The target is a YjbQ family protein from Bacteria candidate phyla: MTTTMPITLELQTQSAKEVVDITARVEALIGGASGGSCHLFLRQTTAGLMVVTNETGVPEDIMDILQTLTPPIAFRHDSRAHVAAHFLSALVGPSVHVPVRDGKLALGEFQRIVLMEFEGPRRREVEMRLLADA

Starting antibody Fv, with heavy (HC) and light (LC) chains each numbered sequentially: VH: QVQLQESGPGLVKPSQTLSLTCSFSGFSLTTSGLSVGWIRQPSGKGLEWLAYISRQGDTQYNPSLKSRLTISKDTSKNQVSLKITSVTAADTAVYFCARLYDNVFDYWGQGTLVTVSS VL: DIQMTQSTSSLSASVGDRVTITCRASQRHLAAVAWYQQKPGKAVKLLIYYIKKLQSGVPSRFSGSGSGTDYTLTISSLQQEDFATYFCQQSNLLPFTFGQGTKLEIK

Predicted structure:
């Protein structure tokens, strides 16, 4: 088992709330690895990483559903919107891991790796580590 | 079919404001990940990104020109506009608008030449 | 700022040749790298995005590759209509930046 040095995948999100499909960008960086696993870790706390379906409209529906999850409770912080972004980031989580096969992510036909932007537009940093089979 | 077209004044005198309009068809700024941006190319030189505006109205500017640029949109007219204040001969270029989708400029207009001369 | 450098400003080749155009980034491991074709009197055309993804409607003789700081556009069998200027572009970080362009001339 061989690990590679981490790569930082940097990207600029364009909107305040956004679903960004990063699958092709990740595949561009895994090179020719024949097997192993790809580990992604988002280094910010106002966005998250998920594997979701690419069926038309569903990723946006998932974003809309997530936006309904901030209940009307008292917050200590004076910005409700900022706290909501941190909450959704924590709920969704900062990481995914995906098997690698034949130089590609071994995703199902409809699976995509997405960055869920909750407080954009912003520079986002995703640490990528490939654990290649020996 | 996606189309973008630039319109502008052709000739502008130094120190004046350059105004450009991008009219587009075959899409609207309602799809997630869509923005419209502006790129320019001085004669015989490379391309320089200027600005974009997202469907939500978020704007980003090239920092080297940020103090002189204003980008805006009129969603009902499918138009995006760019203003450049205090122009000089260095602003002489072909100006393109282009659709930005997931950080890729996938469709471009044909460009409009603007000359800054007295 | 991330600089994109195309050190070759012009290149001559014949129909049928395999042509490679290169671009070097000032920062490692850019994923959002695109290639564009500019012809006189025509709109700029996207060929390749995210290093190696072929845009819809672009002939399969075009391909892209890259790793580290080095990115390439390859035309596997040059056609008469491929006479154009080609430039690379990064959109990983603002400001978005372009290479200086490589003019491909057909003998």
């Amino acid at each position: 088992m061989t690990t590679t040095m981490p790569i930082t995948l940097e990207l600029q999100t364009q909107s305040a709330k956004e679903v960004v499909d990063i699958t092709a960008r990740v595949e561009a960086l895994i090179g020719g690895a024949s097997g192993g696993s790809c580990h992604l870790f988002l280094r910010q706390t106002t966005a998250g990483l998920m594997v979701v379906t690419n069926e038309t409209g569903v990723p946006e529906d998932i974003m809309d559903i997530l936006q309904t999850l901030t209940p009307p409770i008292a917050f200590r912080h004076d910005s409700r919107a900022h706290v909501a972004a941190h909450f959704l980031s924590a709920l969704v989580g900062p990481s995914v891991h995906v098997p690698v096969r034949d130089g590609k992510l071994a995703l199902g036909e409809f699976q995509r790796i997405v960055l869920m932007e909750f407080e954009g537009p912003r520079r986002r940093e995703v640490e990528m580590r490939l654990l290649a089979d020996a | 079919q996606v189309q973008l077209q630039e319109s502008g004044p052709g000739l502008v005198k130094p120190s004046q404001t350059l105004s450009l309009t991008c009219s587009f068809s075959g899409f609207s700024l309602t799809t997630s990940g869509l923005s419209v941006g502006w790129i320019r190319q001085p004669s015989g030189k490379g391309l320089e990104w200027l600005a974009y505006i997202s469907r939500q109205g978020d704007t980003q500017y090239n920092p080297s020109l940020k103090s002189r640029l204003t980008i805006s949109k009129d969603t009902s007219k499918n138009q995006v506009s760019l203003k450049i204040t205090s122009v000089t001969a260095a602003d002489t270029a072909v100006y393109f608008c282009a659709r930005l989708y997931d950080n890729v400029f996938d469709y471009w207009g044909q460009g409009t030449l603007v000359t800054v001369s007295s | 700022d991330i600089q994109m450098t195309q050190s070759t400003s012009s290149l001559s080749a014949s129909v049928g040749d395999r042509v490679t155009i290169t671009c070097r980034a000032s920062q490692r491991h850019l994923a959002a790298v695109a290639w564009y074709q500019q012809k006189p009197g025509k709109a700029v055309k996207l060929l390749i995005y995210y290093i190696k993804k072929l845009q819809s409607g672009v002939p399969s003789r075009f391909s892209g590759s890259g790793s580290g700081t080095d990115y390439t556009l390859t035309i596997s069998s040059l056609q008469q209509e491929d006479f154009a200027t080609y430039f690379c572009q990064q959109s990983n970080l603002l400001p978005f930046t372009f290479g200086q362009g490589t003019k491909l001339e057909i003998k």

All structures and outcomes here are computed predictions, and none has been checked by experiment.

The first round, HC p.Asn103Gly, made predicted affinity fall sharply. In CDR-H3, the asparagine had hydrogen-bonded to target Gln14 and the backbone of target Gln12. With glycine, the Fv could not be placed reliably, perhaps because the loop lost a polar side chain and gained flexibility. The starting design remained the baseline.

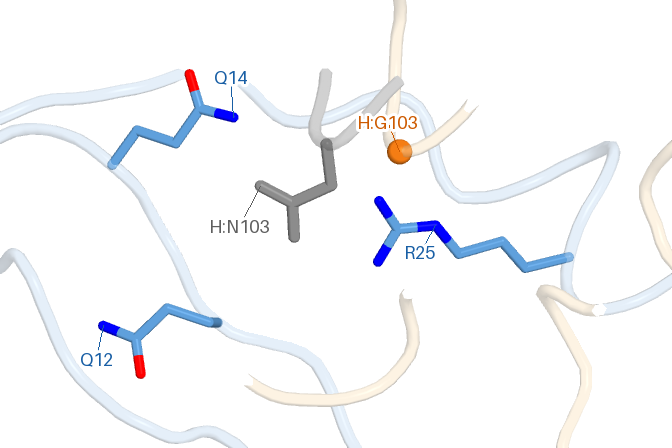
HC p.Asn103Gly, with the old side chain in gray, the new residue in orange, and target Gln12, Gln14 and Arg25 in blue. These views use one predicted model apiece and draw its polar contacts as dashes; only those that persist from model to model count as bonds in the text.

With LC p.Asn92Tyr, computed binding went far down. This CDR-L3 asparagine had made a backbone-to-backbone hydrogen bond with target Gln12. Tyrosine gave no dependable complex, suggesting that a large ring fitted badly where the main chains met.

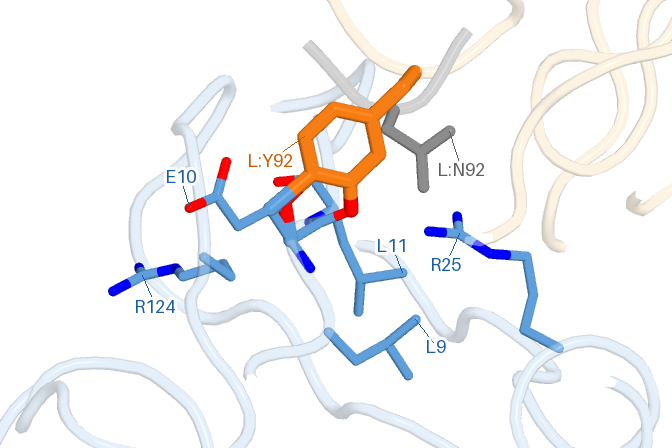
LC p.Asn92Tyr near target Leu9, Glu10, Leu11 and Arg25.

HC p.Arg55Tyr was predicted to bind much more tightly and became the baseline. Arginine had found no lasting partner from CDR-H2, whereas tyrosine lay against target Ser15 and hydrogen-bonded to the backbone of target Lys17. A rigid ring with a hydroxyl probably suited this loop by offering both packing and a polar group. CDR-H3 adjusted too: the backbones of HC Asp102 and Asn103 now bonded to target Gln14, and the HC Asn103 side chain switched from that residue to target Arg25.

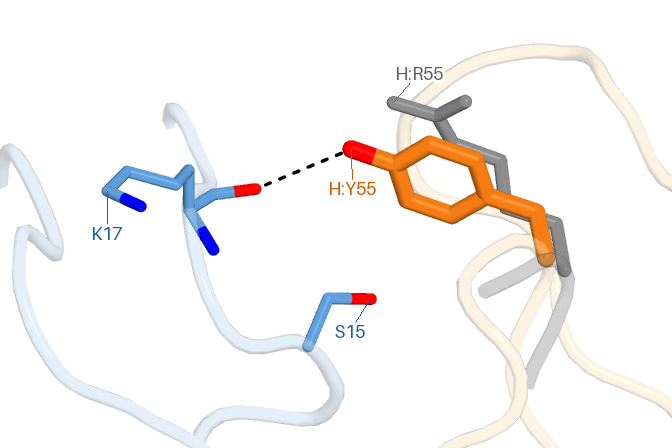
HC p.Arg55Tyr beside target Ser15 and Lys17.

LC p.Leu93Ser gave a far poorer predicted binder. The CDR-L3 leucine had rested against target Glu10 and Arg123, while serine only grazed the glutamate. Charged residues have hydrocarbon stems, and serine was probably too small to cover them. CDR-H3 contacts also shifted, and a new salt bridge from HC Asp102 to target Arg25 did not compensate.

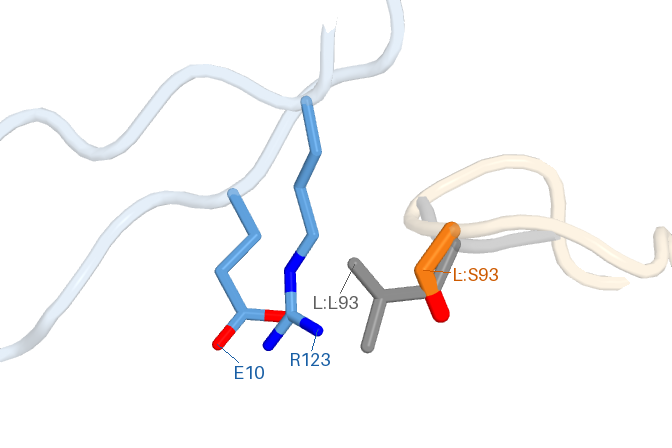
LC p.Leu93Ser with target Glu10 and Arg123.

Next door, LC p.Leu94Thr lowered predicted affinity steeply. Threonine kept leucine's contact with target Gln12 and even added a hydrogen bond to it. However, the bonds from HC Asp102 to target Gln14 and from HC Asn103 to target Arg25 disappeared, which may have outweighed the local gain.

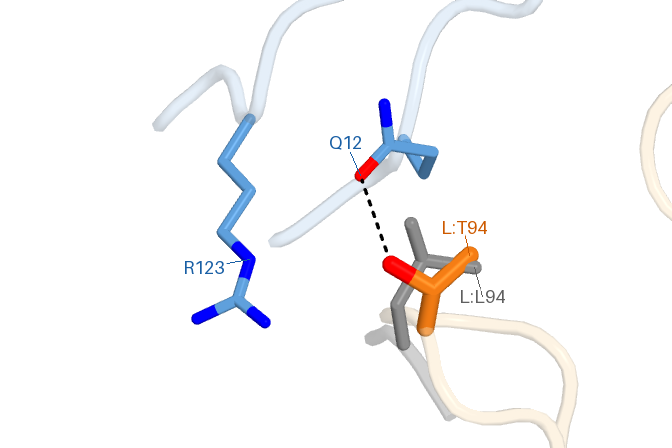
LC p.Leu94Thr with target Gln12 and Arg123.

HC p.Gln56Val was predicted to bind much more weakly. The CDR-H2 glutamine had touched target Ser15 and hydrogen-bonded to the backbone of target Ala16 and Lys17. Valine's short, nonpolar side chain cannot make such bonds, a likely reason why no convincing binding mode emerged.

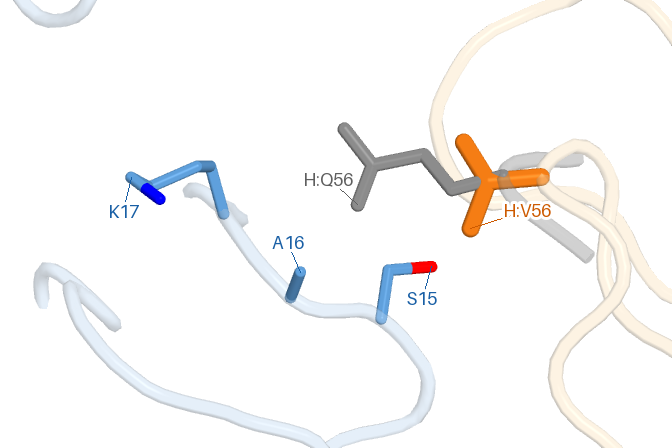
HC p.Gln56Val by target Ser15, Ala16 and Lys17.

With HC p.Asp102Gln, predicted affinity rose, and the glutamine joined HC Tyr55 in the baseline. The CDR-H3 aspartate had held its negative charge close to target Glu18. Glutamine kept the main-chain bond to target Gln14, hydrogen-bonded to the backbone of target Val19 and Asp21, and leaned on target Val20. HC Tyr52 also gained a bond to the backbone of target Gln14. Relief of repulsion and the amide's longer reach probably both helped.

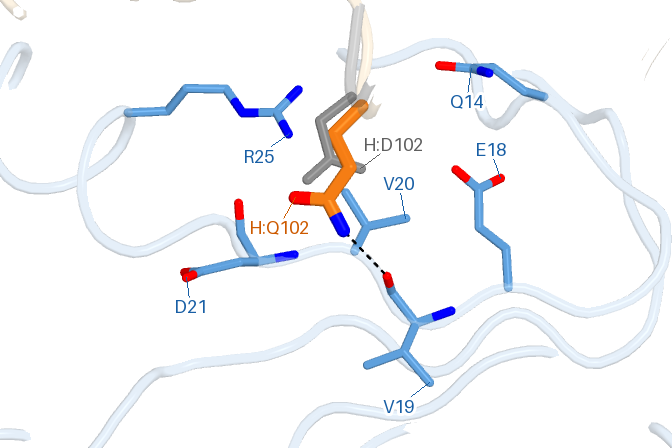
HC p.Asp102Gln among target Gln14, Glu18, Val19, Val20 and Asp21.

The substitution HC p.Ser54Thr sent computed binding down sharply. Serine in CDR-H2 had sat against target Ser15, but threonine contacted target Gln14 instead. HC Tyr55 lost its packing against target Ser15, and HC Tyr52 and Gln56 lost their bonds to the backbone of target Gln14 and Lys17, respectively. An extra methyl group was apparently enough to unsettle the neighbours.

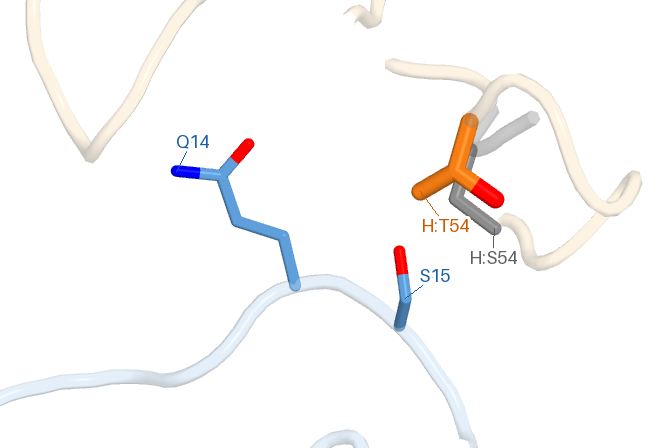
HC p.Ser54Thr beside target Gln14 and Ser15.

LC p.Asn92Lys was a much poorer predicted binder. Where asparagine had allowed backbone pairing with target Gln12, lysine left the complex without a trustworthy arrangement. As with tyrosine, size may have been the problem.

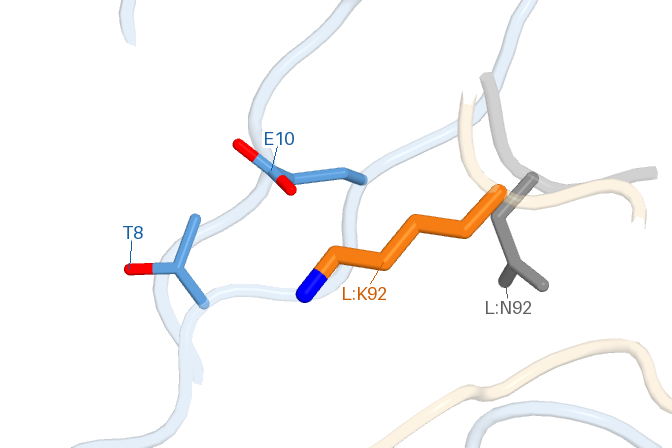
LC p.Asn92Lys overlaid on the baseline's pose, near target Thr8 and Glu10.

LC p.Arg28Ser left predicted affinity about the same and was not carried forward. Neither residue made steady contact with the target from this CDR-L1 position.

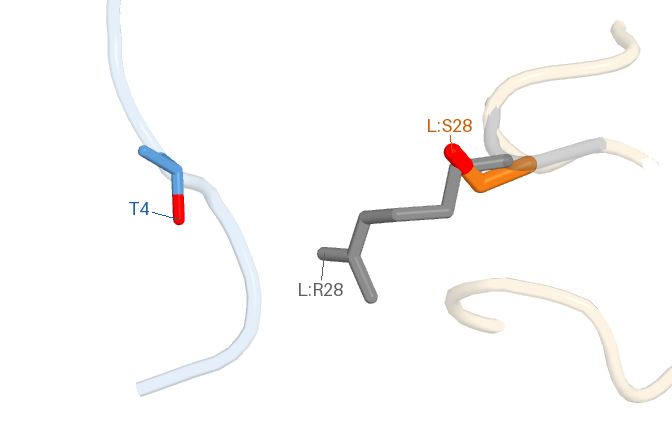
LC p.Arg28Ser shown with target Thr4.

With HC p.Asn103Ser, computed binding held roughly level, so the baseline kept asparagine. Serine gave up the hydrogen bond to the backbone of target Gln12, but retained the main-chain bond to target Gln14 and the bond to target Arg25. A small polar side chain thus seemed sufficient where glycine had not been, although glycine was tested on an earlier baseline.

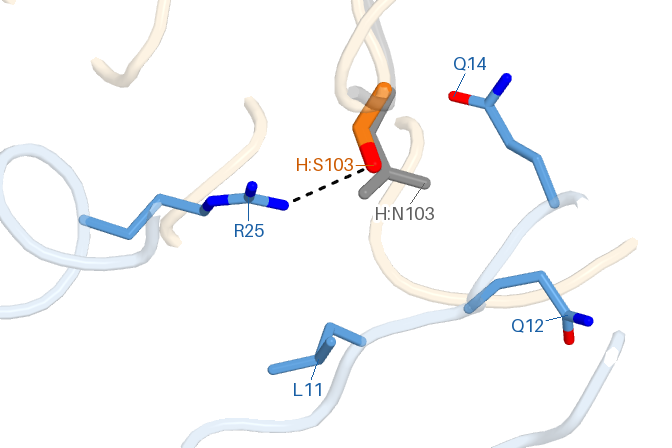
HC p.Asn103Ser among target Leu11, Gln12, Gln14 and Arg25.

In the LC p.Tyr50Glu round, predicted affinity fell a long way. The CDR-L2 tyrosine had lain on target helix residues Ala24 and Arg25, hydrogen-bonding to the latter. Glutamate still touched both and formed a salt bridge with the arginine, but HC Asn103 lost its bond to that same arginine, and LC Ile51 left target Ala28. Neither the salt bridge nor a new contact between HC Ser32 and target Glu60 made up the difference, suggesting that the ring helped seat the helix.

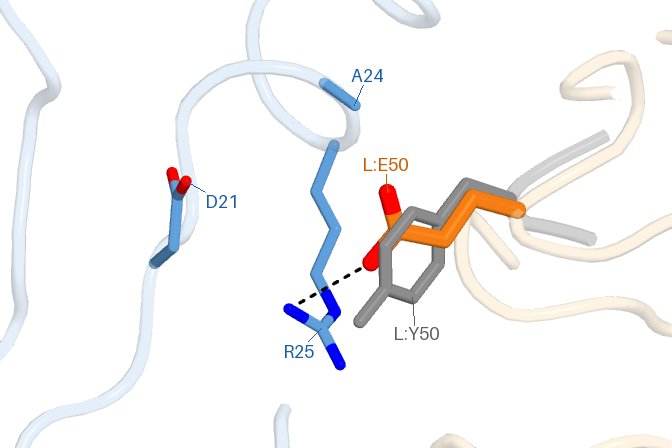
LC p.Tyr50Glu with target Asp21, Ala24 and Arg25.

LC p.Arg28Leu was predicted to bind about as well as the baseline, which stayed in place. Like arginine, the hydrophobic leucine found no consistent partner on the target.

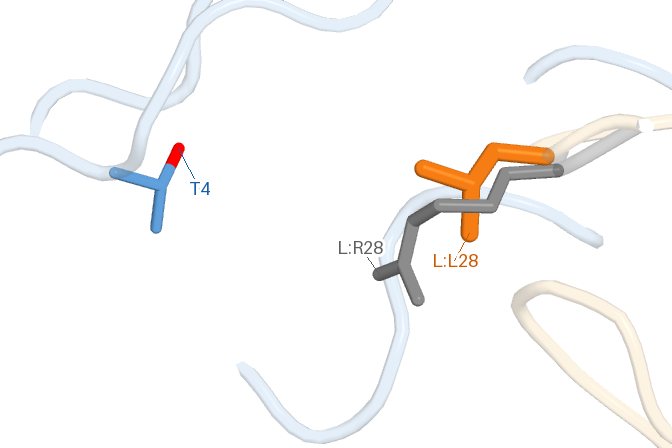
LC p.Arg28Leu shown with target Thr4.

LC p.Arg28Gly made no real difference to computed binding and was not kept. The position still had no stable target contact, and even removing its side chain appeared to be tolerated.

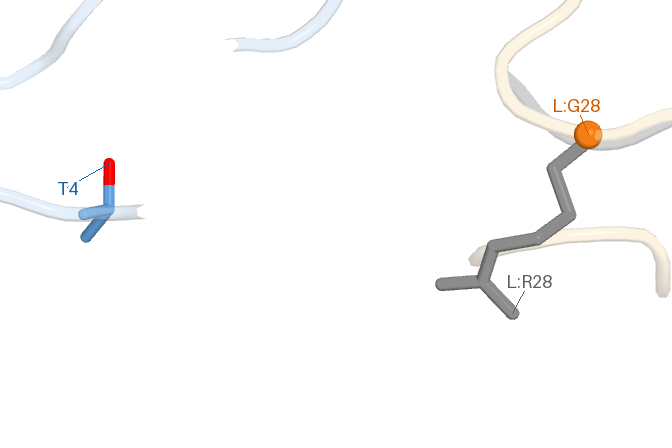
LC p.Arg28Gly shown with target Thr4.

LC p.Asn92Gly was predicted to bind more weakly, though the drop was smaller than with tyrosine or lysine. The backbone bond to target Gln12 survived, so the contacts did not explain the loss. Glycine may have avoided crowding while leaving the loop too flexible.

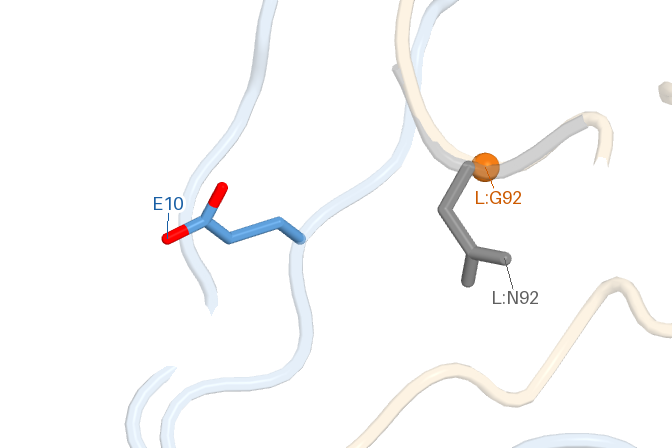
LC p.Asn92Gly near target Glu10.

With LC p.Tyr50Lys, computed binding went down steeply, and the baseline kept tyrosine. The ring had covered target Ala24 and Arg25, with a hydrogen bond to the arginine, whereas lysine yielded no reliable placement of the Fv. A positive charge beside target Arg25 may have been repelled, but since glutamate also fared poorly, losing the ring probably mattered in both cases.

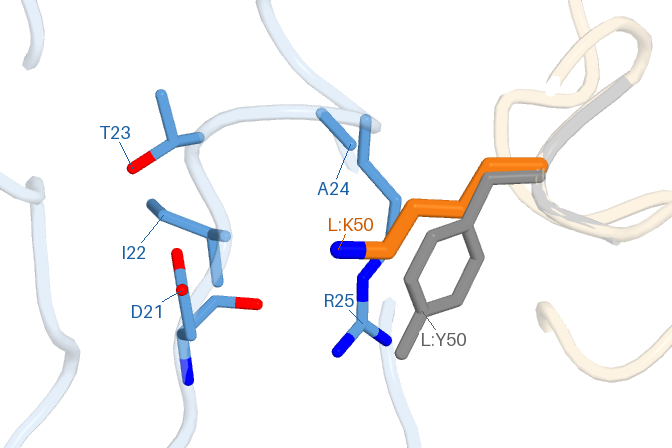
LC p.Tyr50Lys overlaid on the baseline's pose, near target Asp21, Ala24 and Arg25.

The best design overall carried HC p.Arg55Tyr/p.Asp102Gln and was a far better predicted binder than the start: VH: QVQLQESGPGLVKPSQTLSLTCSFSGFSLTTSGLSVGWIRQPSGKGLEWLAYISYQGDTQYNPSLKSRLTISKDTSKNQVSLKITSVTAADTAVYFCARLYQNVFDYWGQGTLVTVSS VL: DIQMTQSTSSLSASVGDRVTITCRASQRHLAAVAWYQQKPGKAVKLLIYYIKKLQSGVPSRFSGSGSGTDYTLTISSLQQEDFATYFCQQSNLLPFTFGQGTKLEIK

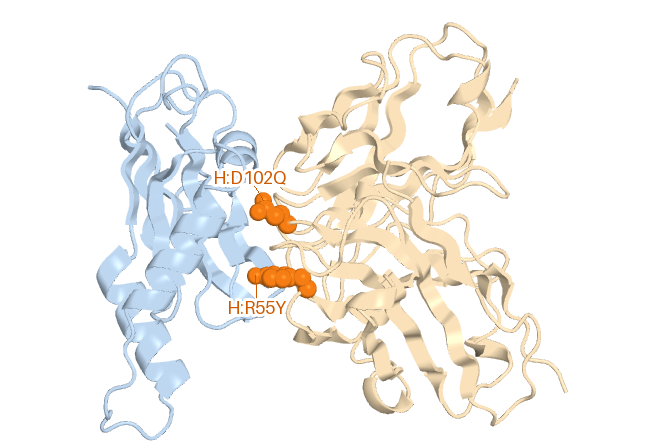
The whole complex, with the target in pale blue, the binder in pale orange, and HC Tyr55 and Gln102 as orange spheres.

The predictions favor a binder that meets the target's Gln14 to Lys17 loop with close packing and hydrogen bonds to its backbone. That means tyrosine at HC 55, glutamine at HC 56 and a small serine at HC 54. In CDR-H3, they favor neutral glutamine at HC 102, reaching the target's Val19 to Asp21 strand, and asparagine or serine at HC 103, facing target Arg25.

On the light chain, they favor tyrosine at LC 50 against the target helix, asparagine at LC 92 where the backbones pair, and leucines at LC 93 and 94 over target Glu10, Arg123 and Gln12. LC 28 accepted every residue tried.

The models argue against a negative charge near target Glu18, glutamate or lysine at LC 50, bulky residues at LC 92, and glycine at LC 92 or HC 103. They also disfavor beta-branched residues at HC 54 or 56 and small polar replacements for the CDR-L3 leucines. A new hydrogen bond or salt bridge was no guarantee of tighter predicted binding when surrounding contacts were lost.